# Nanobody mutations against a peptidoglycan DD-metalloendopeptidase

The target is a peptidoglycan DD-metalloendopeptidase family protein from Bacteroidota.

Target: MDLSFTQVLVDLASLGRINVLDLSIDPADYLHIDLSRSIAERISYDLSKPDECEAYITSELIRLGRNVACGGYLEERLIYRSQLFVEEGEKVRSIHLGMDFWCKAGTPVYVPVEGVLHGFKDNNDPGNYGPTIILAHSTQDITWYSLYGHLSRGSLKNLEIGQYMPAGSILGKIGTKEENGEYAPHLHFQLIQDLQGMIADYPGVCALKDLEFYQMNCPDPNLLLQI

Starting nanobody (VHH), numbered sequentially: QVQLVESGGGLVQAGGSLRLSCTASGRTSDIISTAWFRQAPGKERDRVSAITASSKLTWYHDSVKGRFTISRDNAKNTVYLQMNSLKPEDTAVYYCAALKINSFSGRLAFSYWGQGTQVTVSS

Here is the predicted structure of the unmutated complex.
């Protein structure tokens, strides 16, 4: 029977809880936050500016008594309208391809599904991922990848390409603003079917015209996490 | 609509074996996985084991690994739980449950439950 990437993700999730943060965090304690363009037009914070985006997220966490904000899959975001995200031909890469988790720097990140270390790099250009890890997974003969961006620099120490990564082991820690590409502390978690030959990087945003491909190649991480 | 019927429970001596069956009827094509849960008196209901309908992936709670084996027969729409080396601590009502996906939201939920079958392991 031929299985799709989406079916594999759903099957894995159907067997028990899968997590990238501490398993003790109650699923109800995750605050699903909307950073879309439409919300940005209705609030006083300027979500195109990283510091104001962080302040907004922090204020919502405090207001609602939560410790982790998450969300953002296929979200069009104003923070991505800088020159760093403009493709040749002036297309704006503004649609987010992963799921973000905002919590304190130093928060541990866990391996959600067993795999092997495929690649890692400090992608330290402004606005990029900063320290990044990519794991390769094989489930029912389907190869797929998971990407973990905005980690601490320490998370890249003592890694060896090809090393086995058990589910539930600590992969790394969320980085500070100074090391993560100048973002509020958060994890960028993304699922990828075809890395297209890349090793330690993959697009985390796309232009609207490319959405059909990237939506299929990078499905909703919440199919796996179910939070 | 899906109906689940458990069978195979009973009284057994410690160290013995039982095989539970969960037979599904109705519209079974939407089932993503089937799980066995158990609930001892005064305890929470806990997931014991699970098996996917398509990919044959399995999961076991640590307390039963190496002693319990989950399997299925798709022709009979039946999921089995082979329970070996039973201990008094395994005494509980065992329920099977079917997990379905909401195709719009992608959320998974246990939508159908059996009535339960008693397993009693005497010392």
């Amino acid at each position: 029977m031929d299985l799709s990437f989406t079916q594999v993700l759903v099957d894995l999730a159907s067997l028990g809880r899968i997590n990238v943060l501490d398993l003790s965090i109650d699923p109800a304690d995750y605050l699903h936050i909307d950073l879309s363009r439409s919300i940005a037009e209705r609030i006083s914070y300027d979500l195109s500016k990283p510091d104001e985006c962080e302040a907004y997220i922090t204020s919502e966490l405090i207001r609602l008594g939560r410790n982790v904000a998450c969300g953002g899959y296929l979200e069009e975001r104003l923070i991505y309208r800088s020159q760093l995200f403009v493709e040749e031909g002036e297309k704006v890469r503004s649609i987010h391809l992963g799921m973000d988790f905002w919590c304190k720097a130093g928060t541990p990140v866990y391996v959600p599904v067993e795999g092997v270390l495929h690649g890692f790099k400090d992608n330290n250009d402004p606005g990029n991922y900063g320290p990044t890890i990519i794991l390769a997974h094989s489930t029912q003969d389907i190869t797929w990848y998971s990407l973990y961006g905005h980690l601490s620099r320490g998370s890249l120490k003592n890694l060896e390409i090809g090393q086995y990564m058990p589910a539930g082991s600590i992969l790394g820690k969320i980085g500070t603003k100074e090391e993560n590409g100048e973002y509020a502390p958060h994890l960028h978690f993304q699922l990828i079917q075809d890395l297209q030959g890349m090793i330690a990087d993959y697009p985390g945003v796309c232009a609207l015209k490319d959405l059909e491909f990237y939506q299929m190649n990078c499905p909703d991480p919440n199919l796996l996490l179910q939070i | 609509q899906v109906q689940l019927v458990e069978s195979g429970g009973g009284l057994v001596q410690a160290g013995g074996s039982l095989r539970l069956s969960c037979t599904a009827s109705g519209r079974t094509s939407d089932i993503i996985s089937t799980a066995w849960f158990r609930q001892a008196p005064g305890k929470e209901r806990d997931r014991v084991s699970a098996i996917t309908a398509s990919s044959k992936l399995t999961w076991y709670h640590d307390s039963v690994k190496g002693r319990f084996t989950i399997s299925r027969d798709n022709a009979k729409n039946t999921v089995y739980l082979q329970m070996n080396s039973l201990k008094p601590e395994d005494t509980a009502v065992y329920y099977c449950a079917a997990l379905k996906i909401n195709s719009f939201s992608g959320r998974l939920a246990f939508s159908y439950w059996g009535q339960g079958t008693q397993v009693t392991v005497s010392s």

All structures and binding outcomes here are computed predictions, not measurements.

## Design 1

Q: Does Ser55→Thr/Arg107→Gly/Leu108→Ile improve, impair or maintain the starting nanobody's predicted binding?

A: It likely maintains it. In CDR2, Thr55 keeps serine's hydrogen bonds to target Asp11 and Gln140 and adds packing on Leu3 and Val8. In CDR3, Gly107 loses arginine's hydrogen bonds to the target's Gln226 and Ile227 backbone, while Ile108 leaves Ala13 and Gln226 to rest on Ser14 and Gly16. Gains and losses may cancel. The starting nanobody remains the parent sequence.

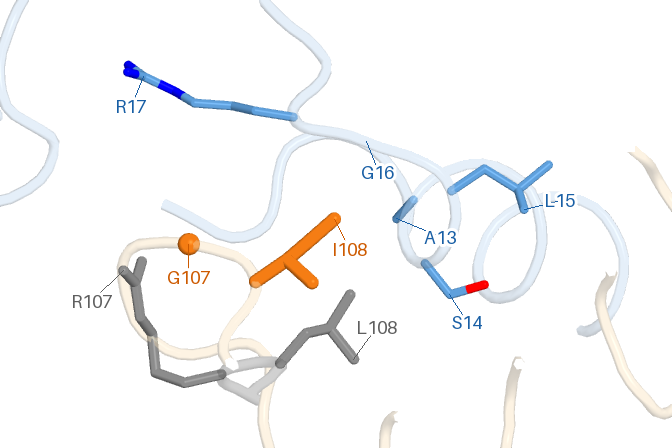
Leu108→Ile and Arg107→Gly near target Ala13 to Arg17, with the old binder laid onto the new pose (old side chains gray, new orange, target blue). Only one of the repeated predictions is pictured each time, with dashes for its possible hydrogen bonds; the discussion ignores those that don't recur across predictions.

## Design 2

Q: Would Ser55→Thr alone be expected to bind less well than the parent sequence?

A: Yes, weaker binding is predicted. Thr55 still hydrogen-bonds to target Asp11 and Gln140, but binder Ile101 leaves target Val10, and binder Gly106 loses its backbone bond to Gln226. The extra methyl may shift the pose at CDR3's expense. Serine stays.

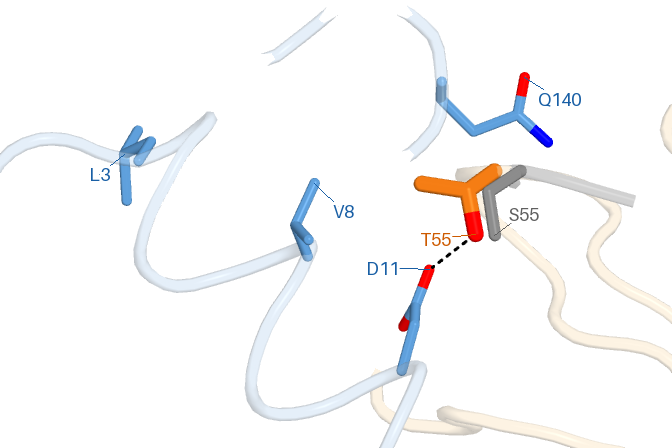
Ser55→Thr with target Leu3, Val8, Asp11 and Gln140.

## Design 3

Q: Is Ser54→Arg/Leu57→Phe/Arg107→Asn predicted to be a poorer binder than the parent sequence?

A: Yes, far poorer, with no reliable pose. In the parent, CDR2's Ser54 only grazes the target, Leu57 nestles against target Leu12, Leu15, Thr139 and Gln140, and Arg107 bonds to the target's C-terminus. Two well-connected side chains change together, so blame cannot be assigned. The mutations are dropped.

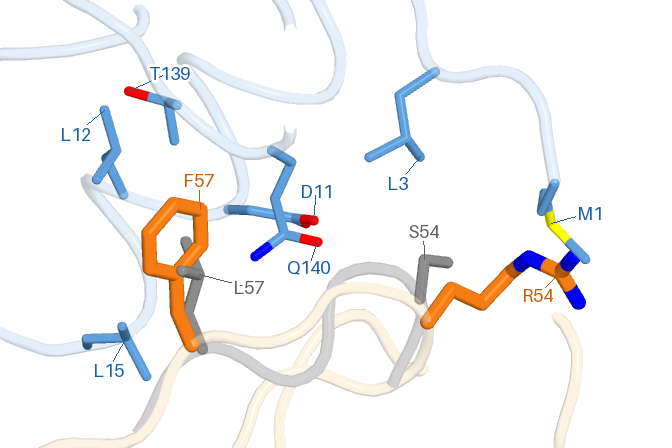
Leu57→Phe and Ser54→Arg laid onto the parent's pose, near target Leu3, Asp11, Leu12, Leu15 and Gln140.

## Design 4

Q: Is Ala50→Pro/Arg107→Ile expected to favour binding or disfavour it?

A: It strongly disfavours it in the model, which finds no convincing complex. Ala50, in CDR2, only brushes target Leu15, but proline could distort the binder's backbone. Isoleucine cannot supply the side-chain hydrogen bonds of Arg107. Either could be responsible, and neither is kept.

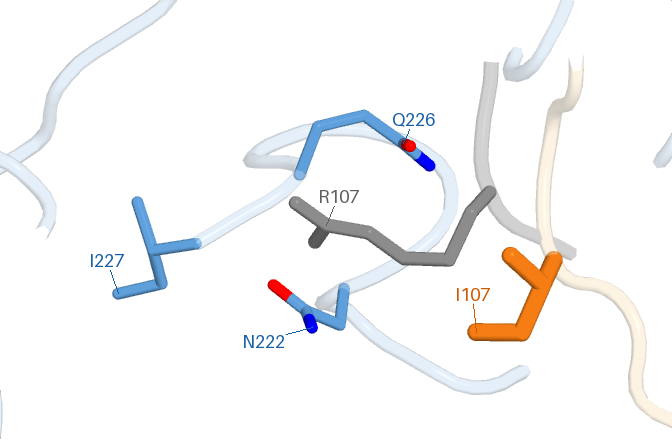
Arg107→Ile with target Asn222, Gln226 and Ile227.

## Design 5

Q: What is the predicted binding outcome of Ile32→Val/Ser55→Thr/Ile101→Leu?

A: An improvement. In CDR1, Val32 keeps isoleucine's contacts with target Val10 and Ser14 and adds Asp11. Thr55 retains its hydrogen bonds and reaches target Leu3, while CDR3's Leu101 stays on Val10. Nearby, binder Ser33 gains a hydrogen bond to Ser14, Ser54 meets Gln7 and Leu108 meets Val10.

The nanobody appears to sit more snugly on the target's N-terminal helix. Since Thr55 alone was unfavourable, the gain presumably needs one or both of the other mutations. This becomes the parent sequence.

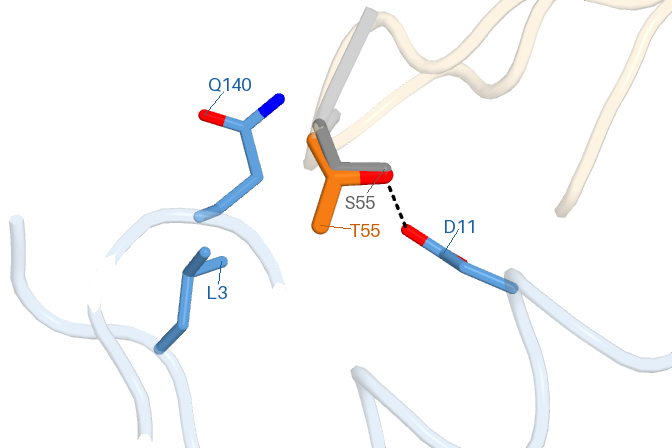
Ser55→Thr with target Leu3, Asp11 and Gln140.

## Design 6

Q: Is Gly106→Leu/Ala109→Ser expected to confer improved recognition of the target?

A: Yes, predicted recognition improves. Leu106 preserves glycine's backbone hydrogen bond to target Gln226 and adds a hydrophobic side chain against Leu223. Its CDR3 neighbour 109 makes no lasting contact as alanine or serine. The new packing is the likelier cause, though it is not isolated. Both mutations join the parent sequence.

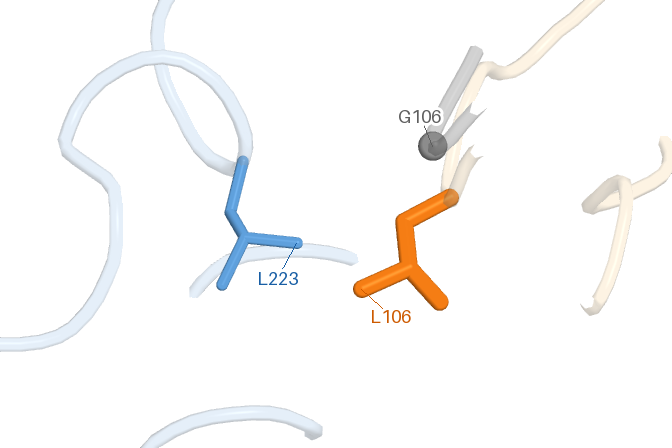
Gly106→Leu with target Leu223.

## Design 7

Q: Does Thr55→Gln/Leu99→Ser/Leu101→Pro improve, impair or maintain predicted binding?

A: It likely impairs it severely, and no dependable pose emerges. In the parent, CDR3's Leu99 and Leu101 cover target Ser14 and Val10. Serine and proline offer less hydrophobic surface, and proline also constrains the loop. Glutamine may not reproduce Thr55's short-range bond to target Asp11. These effects cannot be separated, and the parent stands.

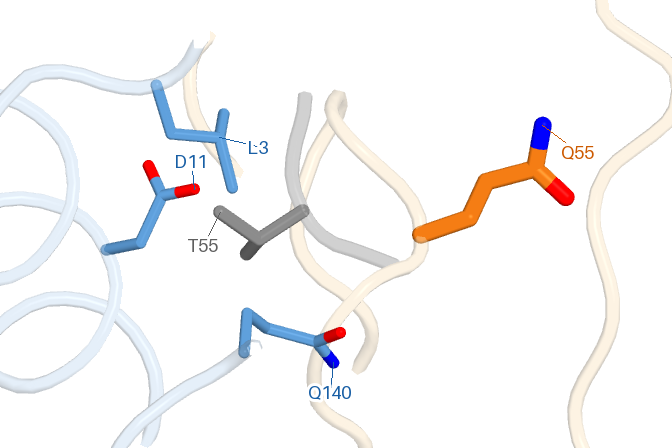
Thr55→Gln laid onto the parent's pose, with target Leu3, Asp11 and Gln140.

## Design 8

Q: Would Leu108→Val be expected to bind less well than the parent sequence?

A: Yes, much weaker binding is predicted. Leu108 bridges the target's helix, at Val10, Ala13 and Ser14, and its C-terminal Gln226. Valine keeps only the Gln226 contacts, and binder Leu101 also leaves Val10. Valine is probably too short to span the gap, which fits the larger isoleucine still reaching Ser14 in Design 1. Leucine stays.

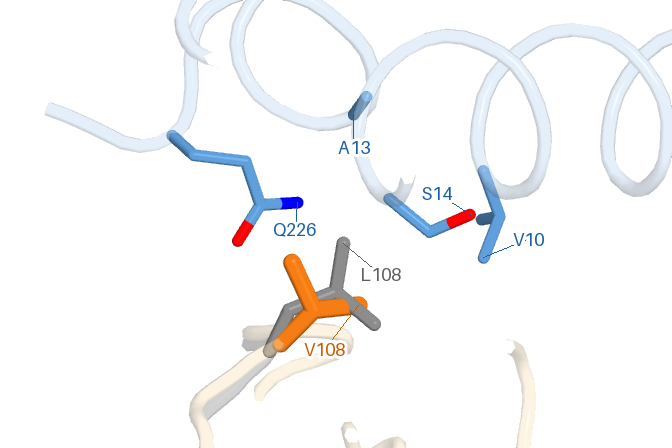
Leu108→Val with target Val10, Ala13, Ser14 and Gln226.

## Design 9

Q: Is Thr52→Ile/Thr55→Val predicted to be a poorer binder than the parent sequence?

A: Yes, far poorer, without a trustworthy pose. In the parent's CDR2, Thr52 lies against target Asp11 and Leu15, and Thr55 hydrogen-bonds to Asp11. Removing both hydroxyls may leave that carboxylate buried among nonpolar groups, or isoleucine may crowd the site. Both threonines are retained.

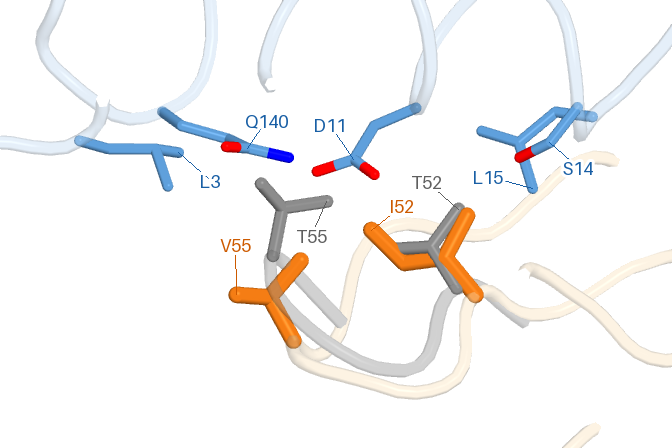
Thr52→Ile and Thr55→Val with target Leu3, Asp11, Ser14, Leu15 and Gln140.

## Design 10

Q: Is Arg107→Asn expected to favour binding or disfavour it?

A: It disfavours it in the model. Arg107 packs against target Gln226 and Ile227 and hydrogen-bonds to their backbone, whereas asparagine hardly reaches Gln226. Arginine's length, and perhaps its charge, seems to suit this chain end, although the other mutations in Design 1 apparently compensated for its absence. Arginine stays.

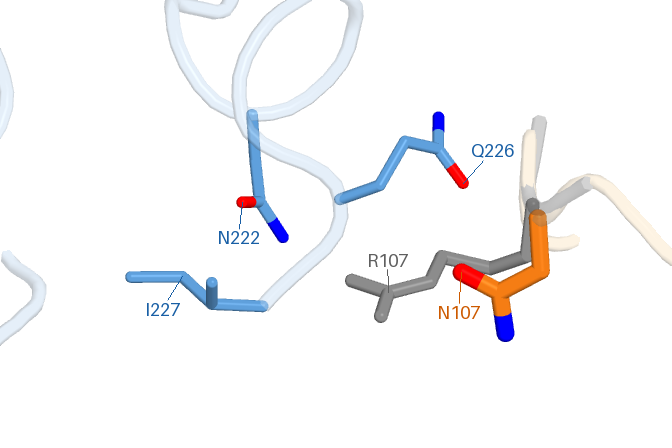
Arg107→Asn with target Asn222, Gln226 and Ile227.

## Design 11

Q: What is the predicted binding outcome of Ile51→Arg?

A: No meaningful shift. This CDR2 residue only skims target Leu15 as either isoleucine or arginine. Its side chain probably points away from the interface, so even a new charge matters little. The parent keeps isoleucine.

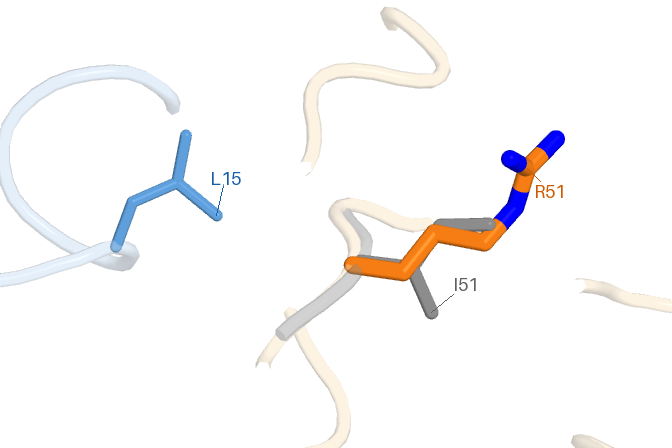
Ile51→Arg with target Leu15.

## Design 12

Q: Is Leu57→Tyr expected to confer improved recognition of the target?

A: No, predicted recognition worsens sharply. Leu57 fits between target Leu12 and Leu15 on the helix and Thr139 and Gln140 opposite. Tyrosine touches only Leu15, and binder Ser33 and framework Arg47 each lose a hydrogen bond to target Ser14. The recess seems unsuited to an aromatic ring, consistent with Phe57 in Design 3. Leucine stays.

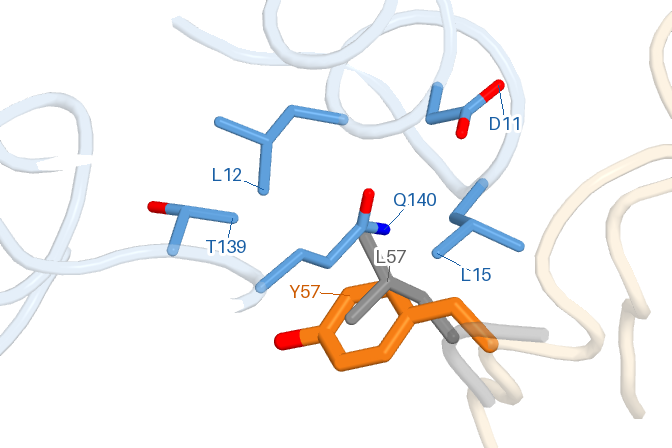
Leu57→Tyr with target Asp11, Leu12, Leu15, Thr139 and Gln140.

## Design 13

Q: Does Thr55→Leu improve, impair or maintain predicted binding?

A: It likely maintains it. Leucine gives up threonine's side-chain bond to target Asp11 and its contacts with Leu3 and Gln140. However, it packs on Val8 and Asp11, and binder Thr52 now hydrogen-bonds to Asp11. The carboxylate may simply need a nearby partner, a backup that Design 9 lacked. Thr55 remains in the parent.

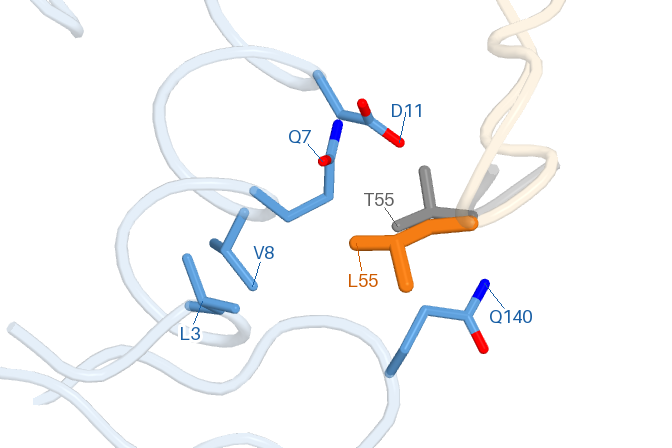
Thr55→Leu with target Leu3, Gln7, Val8, Asp11 and Gln140.

## Design 14

Q: Would Thr52→Ser/Ser54→Tyr/Leu108→Val be expected to bind less well than the parent sequence?

A: Yes, much weaker binding is predicted, and the pose is unresolved. Ser52 removes a methyl beside target Asp11 and Leu15, while Tyr54 puts a large ring where serine met Gln7. Val108 was already damaging alone, so little can be concluded about the other two. None is kept.

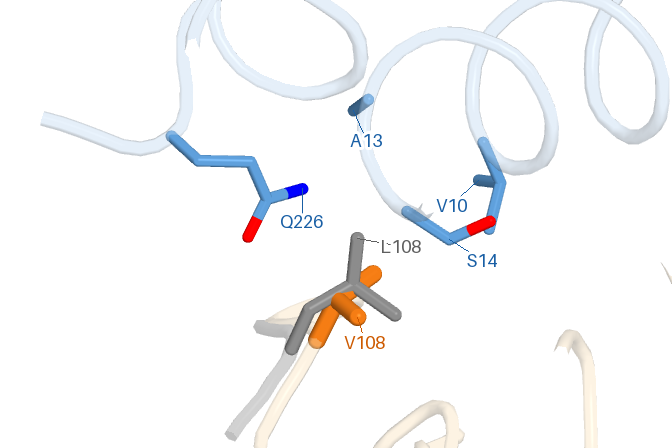
Leu108→Val with target Val10, Ala13, Ser14 and Gln226.

## Design 15

Q: Is Leu106→Phe predicted to be a poorer binder than the parent sequence?

A: No, it is about equivalent. Like leucine, phenylalanine packs on target Leu223 and keeps the backbone bond to Gln226, though binder Ser54 slips off Gln7. This site appears open enough for either hydrophobic shape. Leu106 stays.

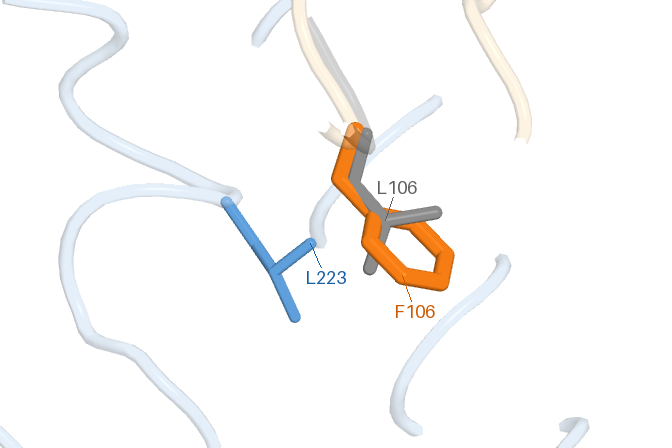
Leu106→Phe with target Leu223.

## Design 16

Q: Is Ser54→Arg expected to favour binding or disfavour it?

A: It favours it in the model. Serine touches only target Gln7, while arginine extends along Met1, Leu3 and Gln7 and forms a salt bridge with Asp11. That apparently outweighs small losses, including binder Thr55's backbone bond to Asp11 and Arg47's bond to Ser14. It also suggests that the accompanying mutations caused the loss in Design 3. Arg54 joins the parent sequence.

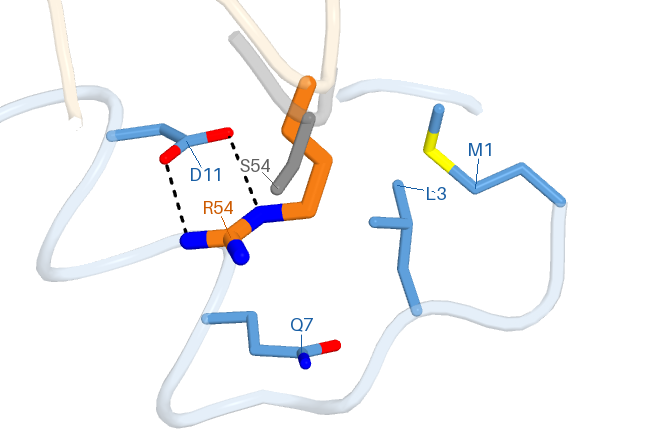
Ser54→Arg with target Met1, Leu3, Gln7 and Asp11.

## Design 17

Q: What is the predicted binding outcome of Asp30→Gly/Leu108→Val?

A: A large reduction, with no credible pose. Asp30, in CDR1, has no stable target contact, whereas Leu108 links the target's helix to its C-terminus. Val108 alone could account for the loss, and glycine evidently does not rescue it. The parent is unchanged.

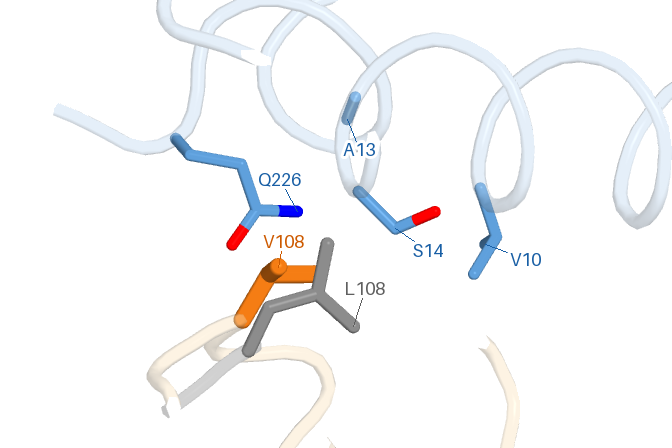
Leu108→Val with target Val10, Ala13, Ser14 and Gln226.

## What the target wants

Design 16 is the best overall, carrying Ile32→Val/Ser54→Arg/Ser55→Thr/Ile101→Leu/Gly106→Leu/Ala109→Ser. Its interface is confidently modelled, and its predicted binding is far better than the starting nanobody's.

Final sequence: QVQLVESGGGLVQAGGSLRLSCTASGRTSDIVSTAWFRQAPGKERDRVSAITARTKLTWYHDSVKGRFTISRDNAKNTVYLQMNSLKPEDTAVYYCAALKLNSFSLRLSFSYWGQGTQVTVSS

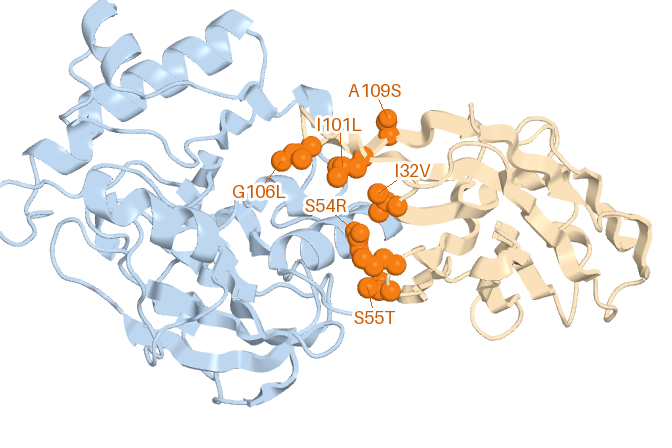
The final complex, with the target pale blue, the binder pale orange and side chains that differ from the start as orange spheres.

On the target's N-terminal helix, the predictions favour aliphatic cover for Val10, Ala13 and Ser14 from binder Val32, Leu99, Leu101 and, especially, Leu108. Target Leu15 is covered by binder Ala50, Thr52 and Trp59, while Ser33 and Arg47 hydrogen-bond to the helix backbone. Target Asp11 suits polar partners: arginine at binder position 54 and a hydroxyl at 55 or 52. Beside target Gln140, binder position 57 favours leucine.

At the target's C-terminus, the predictions favour leucine or phenylalanine at binder position 106, against Leu223, and arginine at 107, reaching the backbone of Gln226 and Ile227.

They disfavour valine at binder position 108, tyrosine at 57 and asparagine at 107. Removing both hydroxyls at 52 and 55 also fares badly, and proline at 50 or 101 is suspect, though seen only in combinations.